The target is UDP-3-O-(3-hydroxymyristoyl)glucosamine N-acyltransferase from a candidate division WOR-3 bacterium.

Target sequence: MGQGTKIDCLVHIGHNVKIGKNCIIIAQVGIGGSCKIGNSVILAGQVGVKDHIEIGDNSIVYAKSALFKSIPPNAKYSGIPARPHYEVLRVYSKIWHNAKQ

Starting binder: SDDHMDPELINNTFDILDRFERNADRLSRRRARMREIVTFFDIMFGEPEFFRPIARLAALVNDPSASDADVKKAFLEIIAKSRAFLRREAAKQ

Computed backbone of the complex, before any changes:
């Protein structure tokens, strides 16, 4: 586990996981075995990461998301299954925009 | 594009925040609905600058002894922060 990485409460880390420097791993995150987490990665609260996943440097996985595929550096992913964040926001904003009709 | 918020996304999100603000008094009295709204902020405004504001709102909403006025105050504060964030996103266009 790299220098400067902060891990919150109730985080599960599977075996053979490698975590880089300066990561922020928020409460109730679960990381499957044999994952490689790059540097400066943010895993927000209650995120799940499937086993054998690589997360590129400077990427963020947003709260209550589940990541099933490796993602490149500088990526922003959210949802279940996790997809590119702004694609998810476009869908989710429409749901909320229309819900009060 | 996939690397920034497009105008429709920004406009829809402003519209949602406008409705939240207009109905803030009514909504802040409805804890089950407020829990759904907390999840909206978790998804739509999940950037690190929102971690503490969202956690504070959630704590008040989930505390039966917290006053509805305290919930409303926290709700209006996060709405204002969210508008400021959206204005910054819009300026990137």
């Amino acid at each position: 586990m790299g220098q400067g990485t902060k891990i919150d409460c109730l985080v599960h880390i599977g075996h053979n996981v490698k975590i880089g420097k300066n990561c922020i791993i928020i409460a109730q995150v679960g990381i499957g075995g044999s994952c490689k987490i790059g540097n400066s990665v943010i895993l927000a609260g209650q995120v799940g990461v499937k086993d054998h996943i690589e997360i590129g440097d400077n990427s963020i996985v947003y709260a209550k998301s589940a990541l099933f595929k490796s993602i490149p550096p500088n990526a922003k992913y959210s949802g279940i299954p996790a997809r590119p964040h702004y694609e998810v926001l476009r869908v989710y904003s429409k749901i909320w925009h229309n819900a009060k009709q | 594009s996939d690397d920034h918020m497009d105008p429709e996304l920004i406009n829809n999100t402003f519209d949602i925040l406008d409705r939240f603000e207009r109905n803030a008094d009514r909504l802040s009295r409805r804890r089950a609905r407020m829990r759904e709204i907390v999840t909206f902020f978790d998804i739509m405004f999940g950037e690190p600058e929102f971690f503490r504001p969202i956690a504070r709102l959630a704590a008040l909403v989930n505390d039966p002894s917290a006053s509805d006025a305290d919930v409303k105050k926290a709700f209006l504060e996060i709405i204002a922060k969210s508008r400021a964030f959206l204005r910054r996103e819009a300026a990137k266009q």

All structures and binding outcomes here are computed predictions, with no measured affinities behind them.

What does N12→R/R19→K do to the starting binder? In its first helix, N12 rests against the target's H97, while R19 touches H97 and hydrogen-bonds to the backbone of W96 and H97.

Result: The variant is predicted to bind more tightly and becomes the working design. R12 hydrogen-bonds to the target's S93 and lies along K94 and H97, while K19 keeps the H97 backbone bond and meets Q101. Arginine's reach may help, though the edits are not separated.

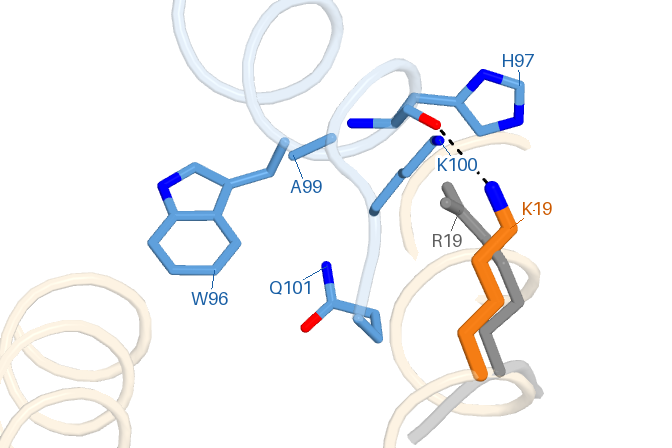
R19→K beside target W96, H97 and Q101, with the old side chain gray, the new one orange and target residues blue. These views use one predicted model apiece and draw its polar contacts as dashes; the description keeps to bonds found in a majority of the models.

How does D3→L/H4→Y/M5→L fare? In the binder's opening loop, D3 and H4 only graze the target's Y86, and M5 lies against it.

Result: Predicted affinity increases, and these edits join the working design. L3 nestles against target K76, H85, Y86 and L89, Y4 meets L89, and L5 has no lasting contact. Binder I43 gains a backbone hydrogen bond to H85. Covering this largely nonpolar patch probably helps.

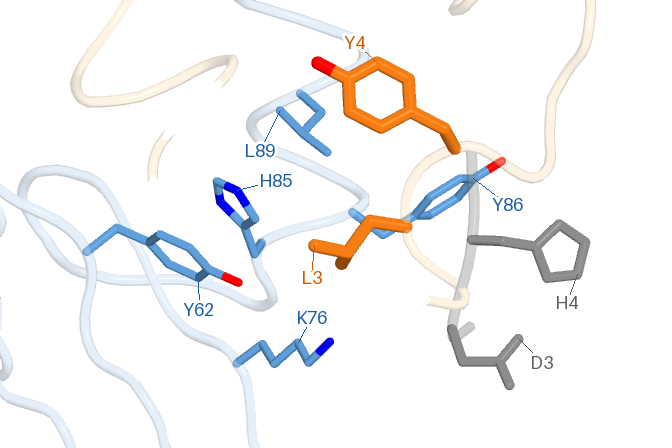
D3→L/H4→Y near target K76, H85, Y86 and L89, with the old binder overlaid on the new pose.

What follows from I16→M/F20→I/F51→W? In the first helix, I16 touches the target's S93, W96 and H97, and F20 touches W96 and Q101. In the third, F51 covers target I26, I42 and A44.

Result: Predicted affinity decreases sharply, so the working design stays. W51 covers the same patch, but M16 trades target S93 and H97 for Q101, and I20 leaves W96, as do binder R33 and E36. Binder D15 loses its bond to H97. A poorer fit around W96 is a plausible cause.

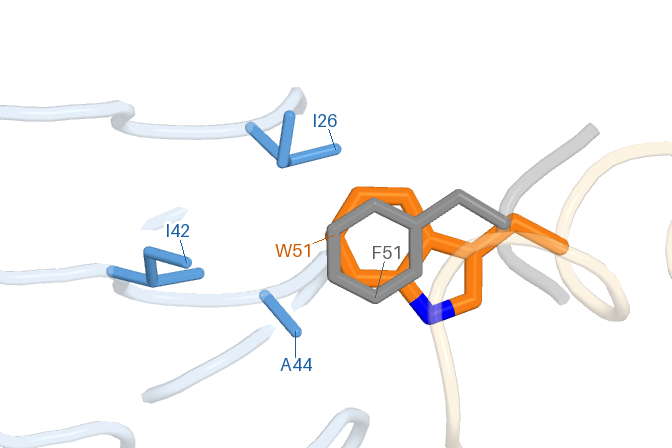
F51→W beside target I26, I42 and A44.

What about L3→N/D42→A? L3 sits against the target's K76, H85, Y86 and L89. D42, in the second helix, touches target A63 and forms a salt bridge with K64.

Result: This variant is predicted to bind far more weakly and is dropped. N3 just brushes target Y86, A42 just brushes A63, and binder T39 and I43 lose their hydrogen bonds. Both the nonpolar cover and the charge pair disappear, and either could matter.

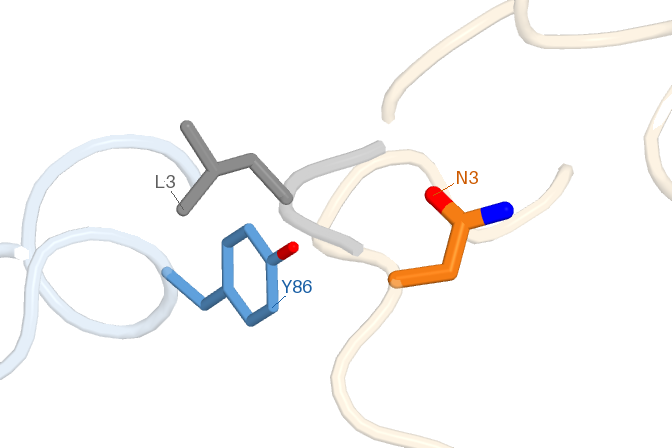
L3→N near target Y86, with the old binder overlaid on the new pose.

How does the first helix take K19→P/F20→V? K19 hydrogen-bonds to the target's H97 backbone and touches Q101, while F20 lies against W96 and Q101.

Result: Predicted affinity decreases greatly, and the edits are discarded. The binder cannot be placed reliably, so its contacts are unknown. Proline lacks the amide hydrogen a helix needs, and valine is much smaller than phenylalanine, so both shape and coverage may suffer.

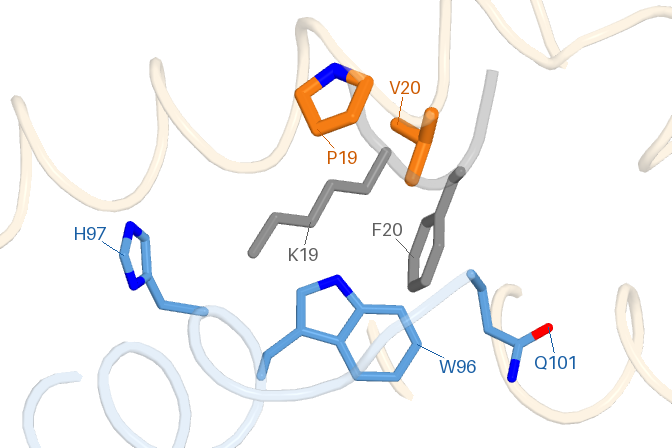
K19→P/F20→V near target W96, H97 and Q101.

What happens when L3→D/R12→N restores two starting residues? L3 covers the target's patch around Y86. R12 bonds to target S93 and touches H97 and the similarly charged K94.

Result: The variant is predicted to bind more weakly and is not kept. D3 touches only target Y86, and N12 meets S93 and H97 without a hydrogen bond. Removing the like charge beside K94 apparently does not repay the combined losses.

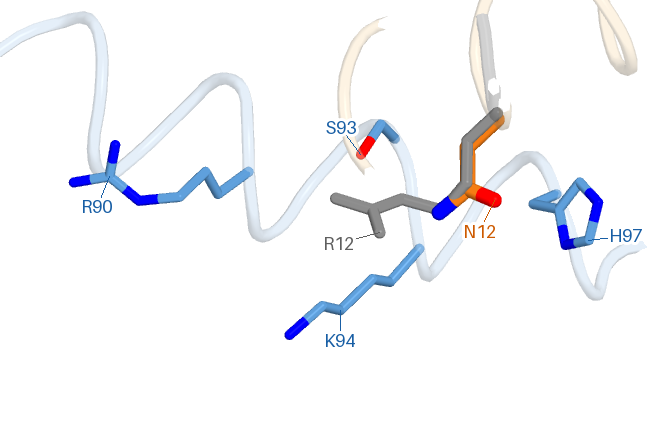
R12→N near target R90, S93, K94 and H97.

What does R33→Y/E36→K/T39→L do in the second helix? R33 and E36 flank the target's W96, R33 also bonds to the K100 backbone, and T39 hydrogen-bonds to K64.

Result: Predicted affinity decreases, leaving the working design unchanged. Y33 and K36 preserve their predecessors' contacts, and binder F40 gains target Y92. However, L39 only skims K64 and Y92, and binder D42 sits less closely against K64. Losing threonine's hydroxyl may explain the decline.

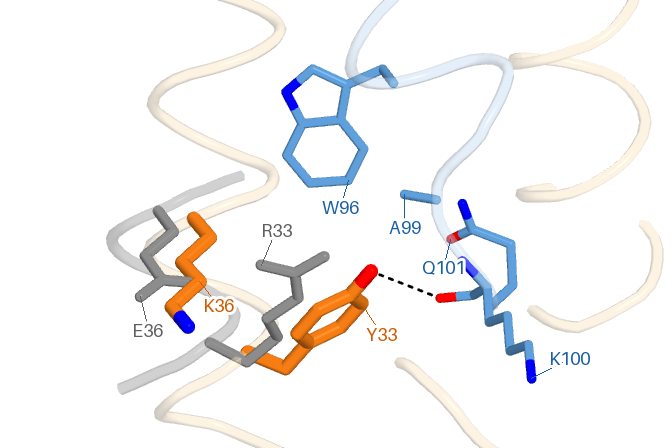
R33→Y/E36→K near target W96, A99, K100 and Q101.

How does F40→L/I43→M compare? In the second helix, F40 rests on the target's W96, while I43 touches Y92 and bonds through its backbone to H85.

Result: Binding is predicted to be much weaker, and neither edit stays. L40 and M43 still reach target W96 and Y92, but the H85 bond goes, as does binder T39's bond to K64. Binder E47 gains a salt bridge to target K76. These scattered changes suggest a shifted fit, so side-chain shape may matter as well as hydrophobicity.

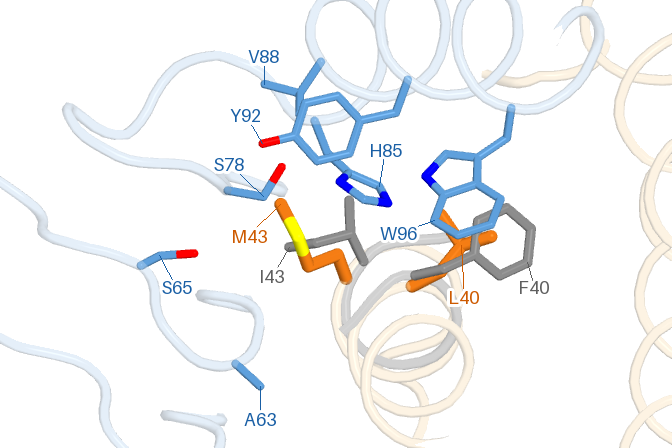
F40→L/I43→M near target H85, V88, Y92 and W96.

What comes of R12→W/I43→H? R12 bonds to the target's S93 beside K94 and H97, and I43 contacts H85 and Y92.

Result: A large decrease in predicted affinity rules the variant out, and no dependable binding arrangement emerges. Rigid tryptophan may be unable to follow arginine's path, and polar histidine may suit the target's Y92 less well than isoleucine.

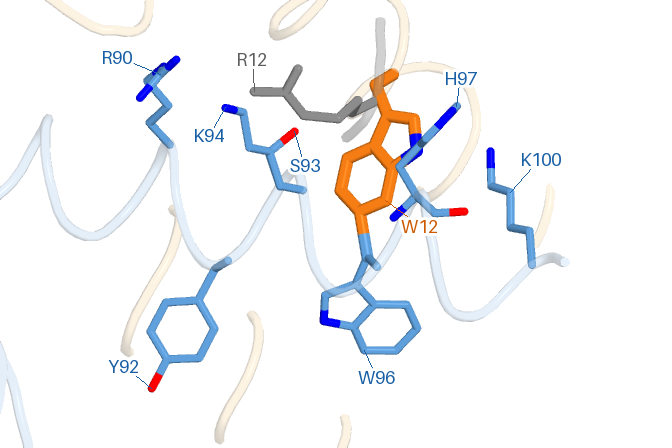
R12→W near target S93, K94, W96 and H97.

What is the effect of F20→R/E47→M? F20 lies against the target's W96 and Q101. E47, in the loop after the second helix, touches Y62 and hydrogen-bonds to it.

Result: The variant is predicted to bind much more weakly and is set aside. Its position on the target is uncertain. Plausibly, arginine is a poor substitute for a ring beside W96, or methionine cannot replace the carboxylate's hydrogen bond.

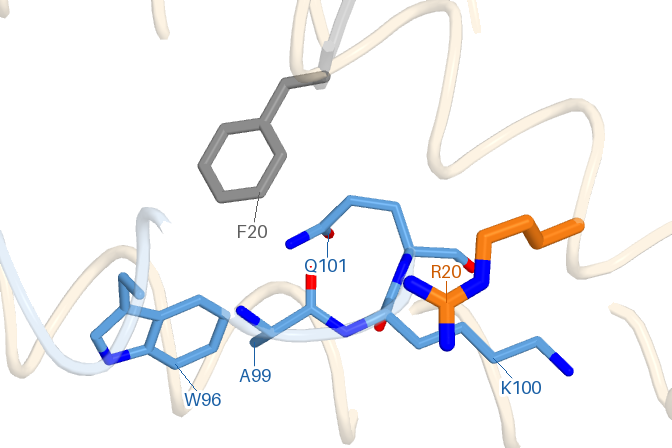
F20→R near target W96, K100 and Q101, with the variant overlaid on the earlier design's pose.

How does I16→E/L27→N/I37→A turn out? I16 touches the target's S93, W96 and H97, L27 grazes Q101 from the first helix, and I37 meets W96 from the second.

Result: Predicted affinity decreases steeply, and the working design stands. The modelled complex is too uncertain to read contacts from. All three edits remove nonpolar bulk, which could loosen the hold on W96 or the binder's own fold.

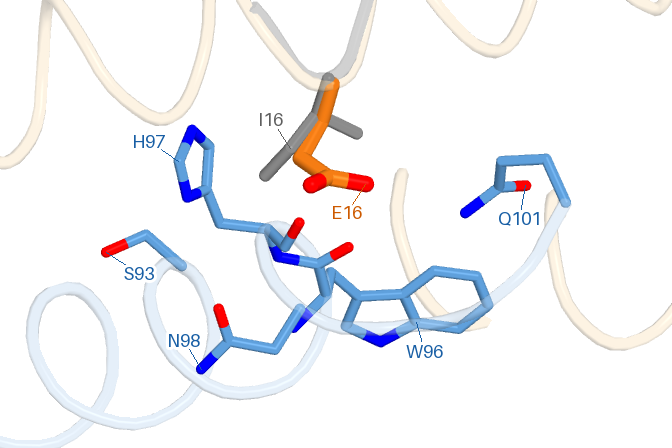
I16→E near target S93, W96 and H97, with the variant overlaid on the earlier design's pose.

What does D6→Y/T39→W bring? D6, in the opening loop, forms a salt bridge with the target's R90, and T39 hydrogen-bonds to K64.

Result: The variant is predicted to bind far more weakly and is not adopted. Y6 lies against target Y86, and W39 scarcely meets K64 and Y92. Binder L3 slips from K76 and H85, and Y4 from L89. The rings seem poor replacements for polar partners of the target's positive residues.

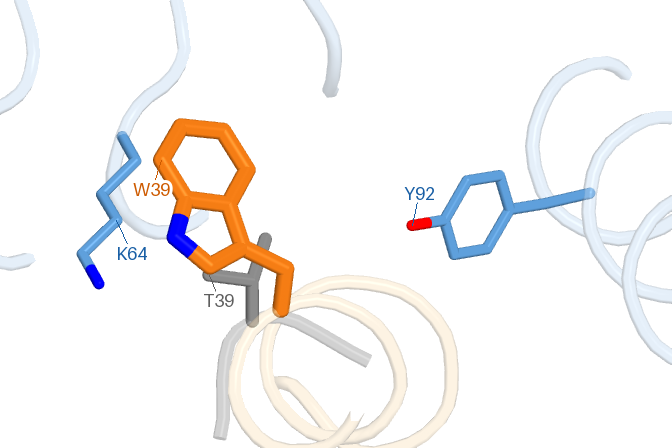
T39→W near target K64 and Y92.

What about R26→K/R30→F/E47→K? R26, in the first helix, bonds to the target's Q101 backbone, R30 grazes Q101 from the following loop, and E47 bonds to Y62.

Result: Predicted affinity decreases greatly, so none is carried forward. K26 and K47 only brush their former partners, and F30 makes no stable contact. The lost hydrogen bonds are likely contributors, and lysine cannot accept one from tyrosine as glutamate can.

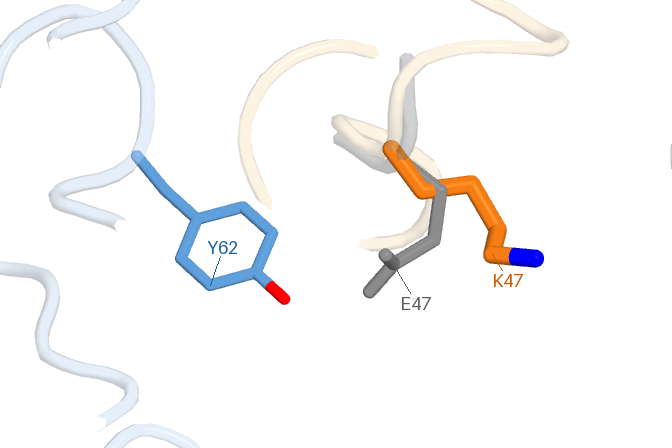
E47→K near target Y62.

How does D15→H/I16→R/K19→Y fare? These first-helix residues surround the target's H97: D15 hydrogen-bonds to it, K19 bonds to its backbone and touches Q101, and I16 touches it along with S93 and W96.

Result: Much weaker binding is predicted, and the variant is dropped. R16 touches target W96 and bonds to its backbone, but H15 disengages and Y19 only skims Q101. Binder F20 and R26 lose their hold on Q101. The new bond probably cannot offset the losses around H97.

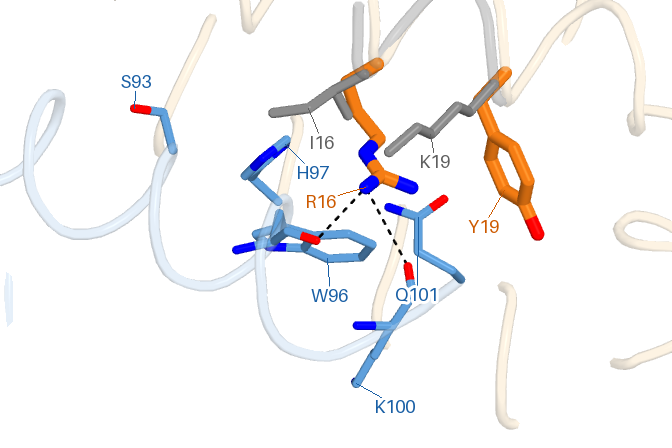
I16→R/K19→Y near target S93, W96, H97 and Q101.

What happens when Y4→H/R12→N brings back starting residues? Y4 rests on the target's L89, and R12 bonds to S93 while touching K94 and H97.

Result: Predicted affinity decreases, and the working design is retained. H4 has no lasting contact, and N12 touches only target H97. Binder D2, L5 and D6 meet Y86, while L3 leaves K76 and H85. Both variants restoring N12 decline, which suggests arginine helps, though neither isolates it.

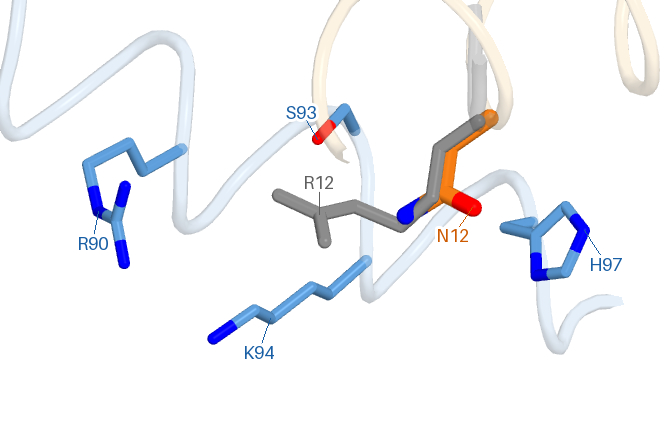
R12→N near target R90, S93, K94 and H97.

What does I16→V/F51→A do? I16 contacts the target's S93, W96 and H97, and F51 covers I26, I42 and A44.

Result: The variant is predicted to bind far more weakly and is discarded. V16 keeps target W96 and H97 but misses S93, and A51 leaves its patch bare. Binder T39 and D42 also lose K64 and A63, respectively. The missing phenyl ring may have steadied this side of the interface, though valine could share responsibility.

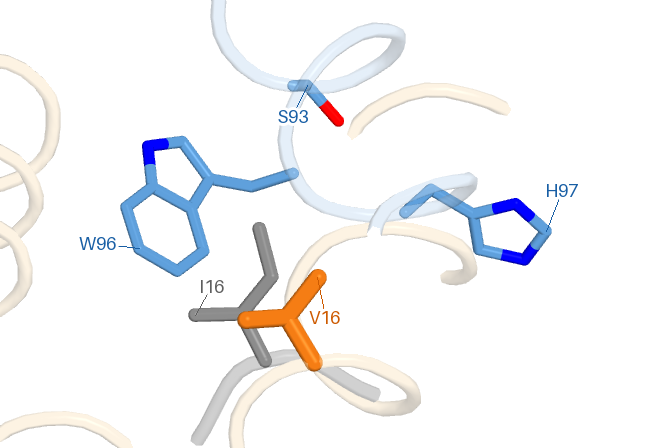
I16→V near target S93, W96 and H97.

The best design overall carries D3→L/H4→Y/M5→L/N12→R/R19→K. It is predicted to bind far more tightly than the starting binder, with a confidently modelled interface.

Final binder: SDLYLDPELINRTFDILDKFERNADRLSRRRARMREIVTFFDIMFGEPEFFRPIARLAALVNDPSASDADVKKAFLEIIAKSRAFLRREAAKQ

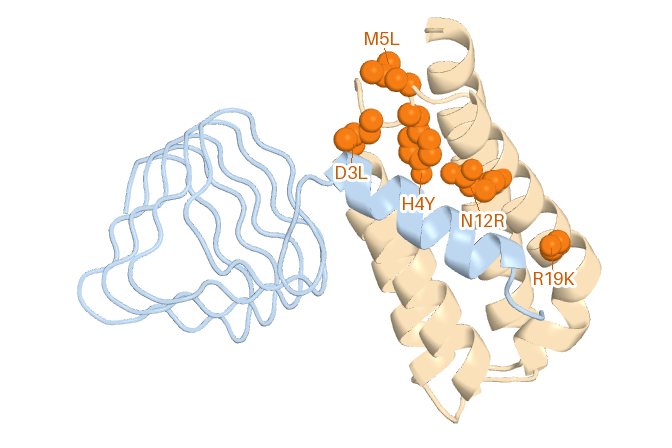
The whole final complex, with the target pale blue, the binder pale orange and side chains that differ from the start as orange spheres.

The predictions favor a binder that wraps the target's helix from H85 to H97 in well-fitted nonpolar side chains. Binder I16, F20, I37 and F40 surround target W96, binder I43 and M44 meet Y92, and binder L3, Y4 and L9 cover the area around Y86 and L89. Binder F51 supplies a ring for the target's I26, I42 and A44.

Around these patches, the predictions favor matched polar partners: acidic binder D6 and D42 for target R90 and K64, the hydroxyl of binder T39 for K64, and the carboxylates of binder D15 and E47 for H97 and Y62. The long basic side chains of binder R12, K19, R26 and R33 reach target S93 and the backbone from H97 onward.

They disfavor shrinking or charging the nonpolar residues, swapping polar partners for bulky hydrophobic ones, and putting proline in the first helix. Even conservative swaps near W96 appear risky. Because every variant combines edits, each preference at a single position remains an inference.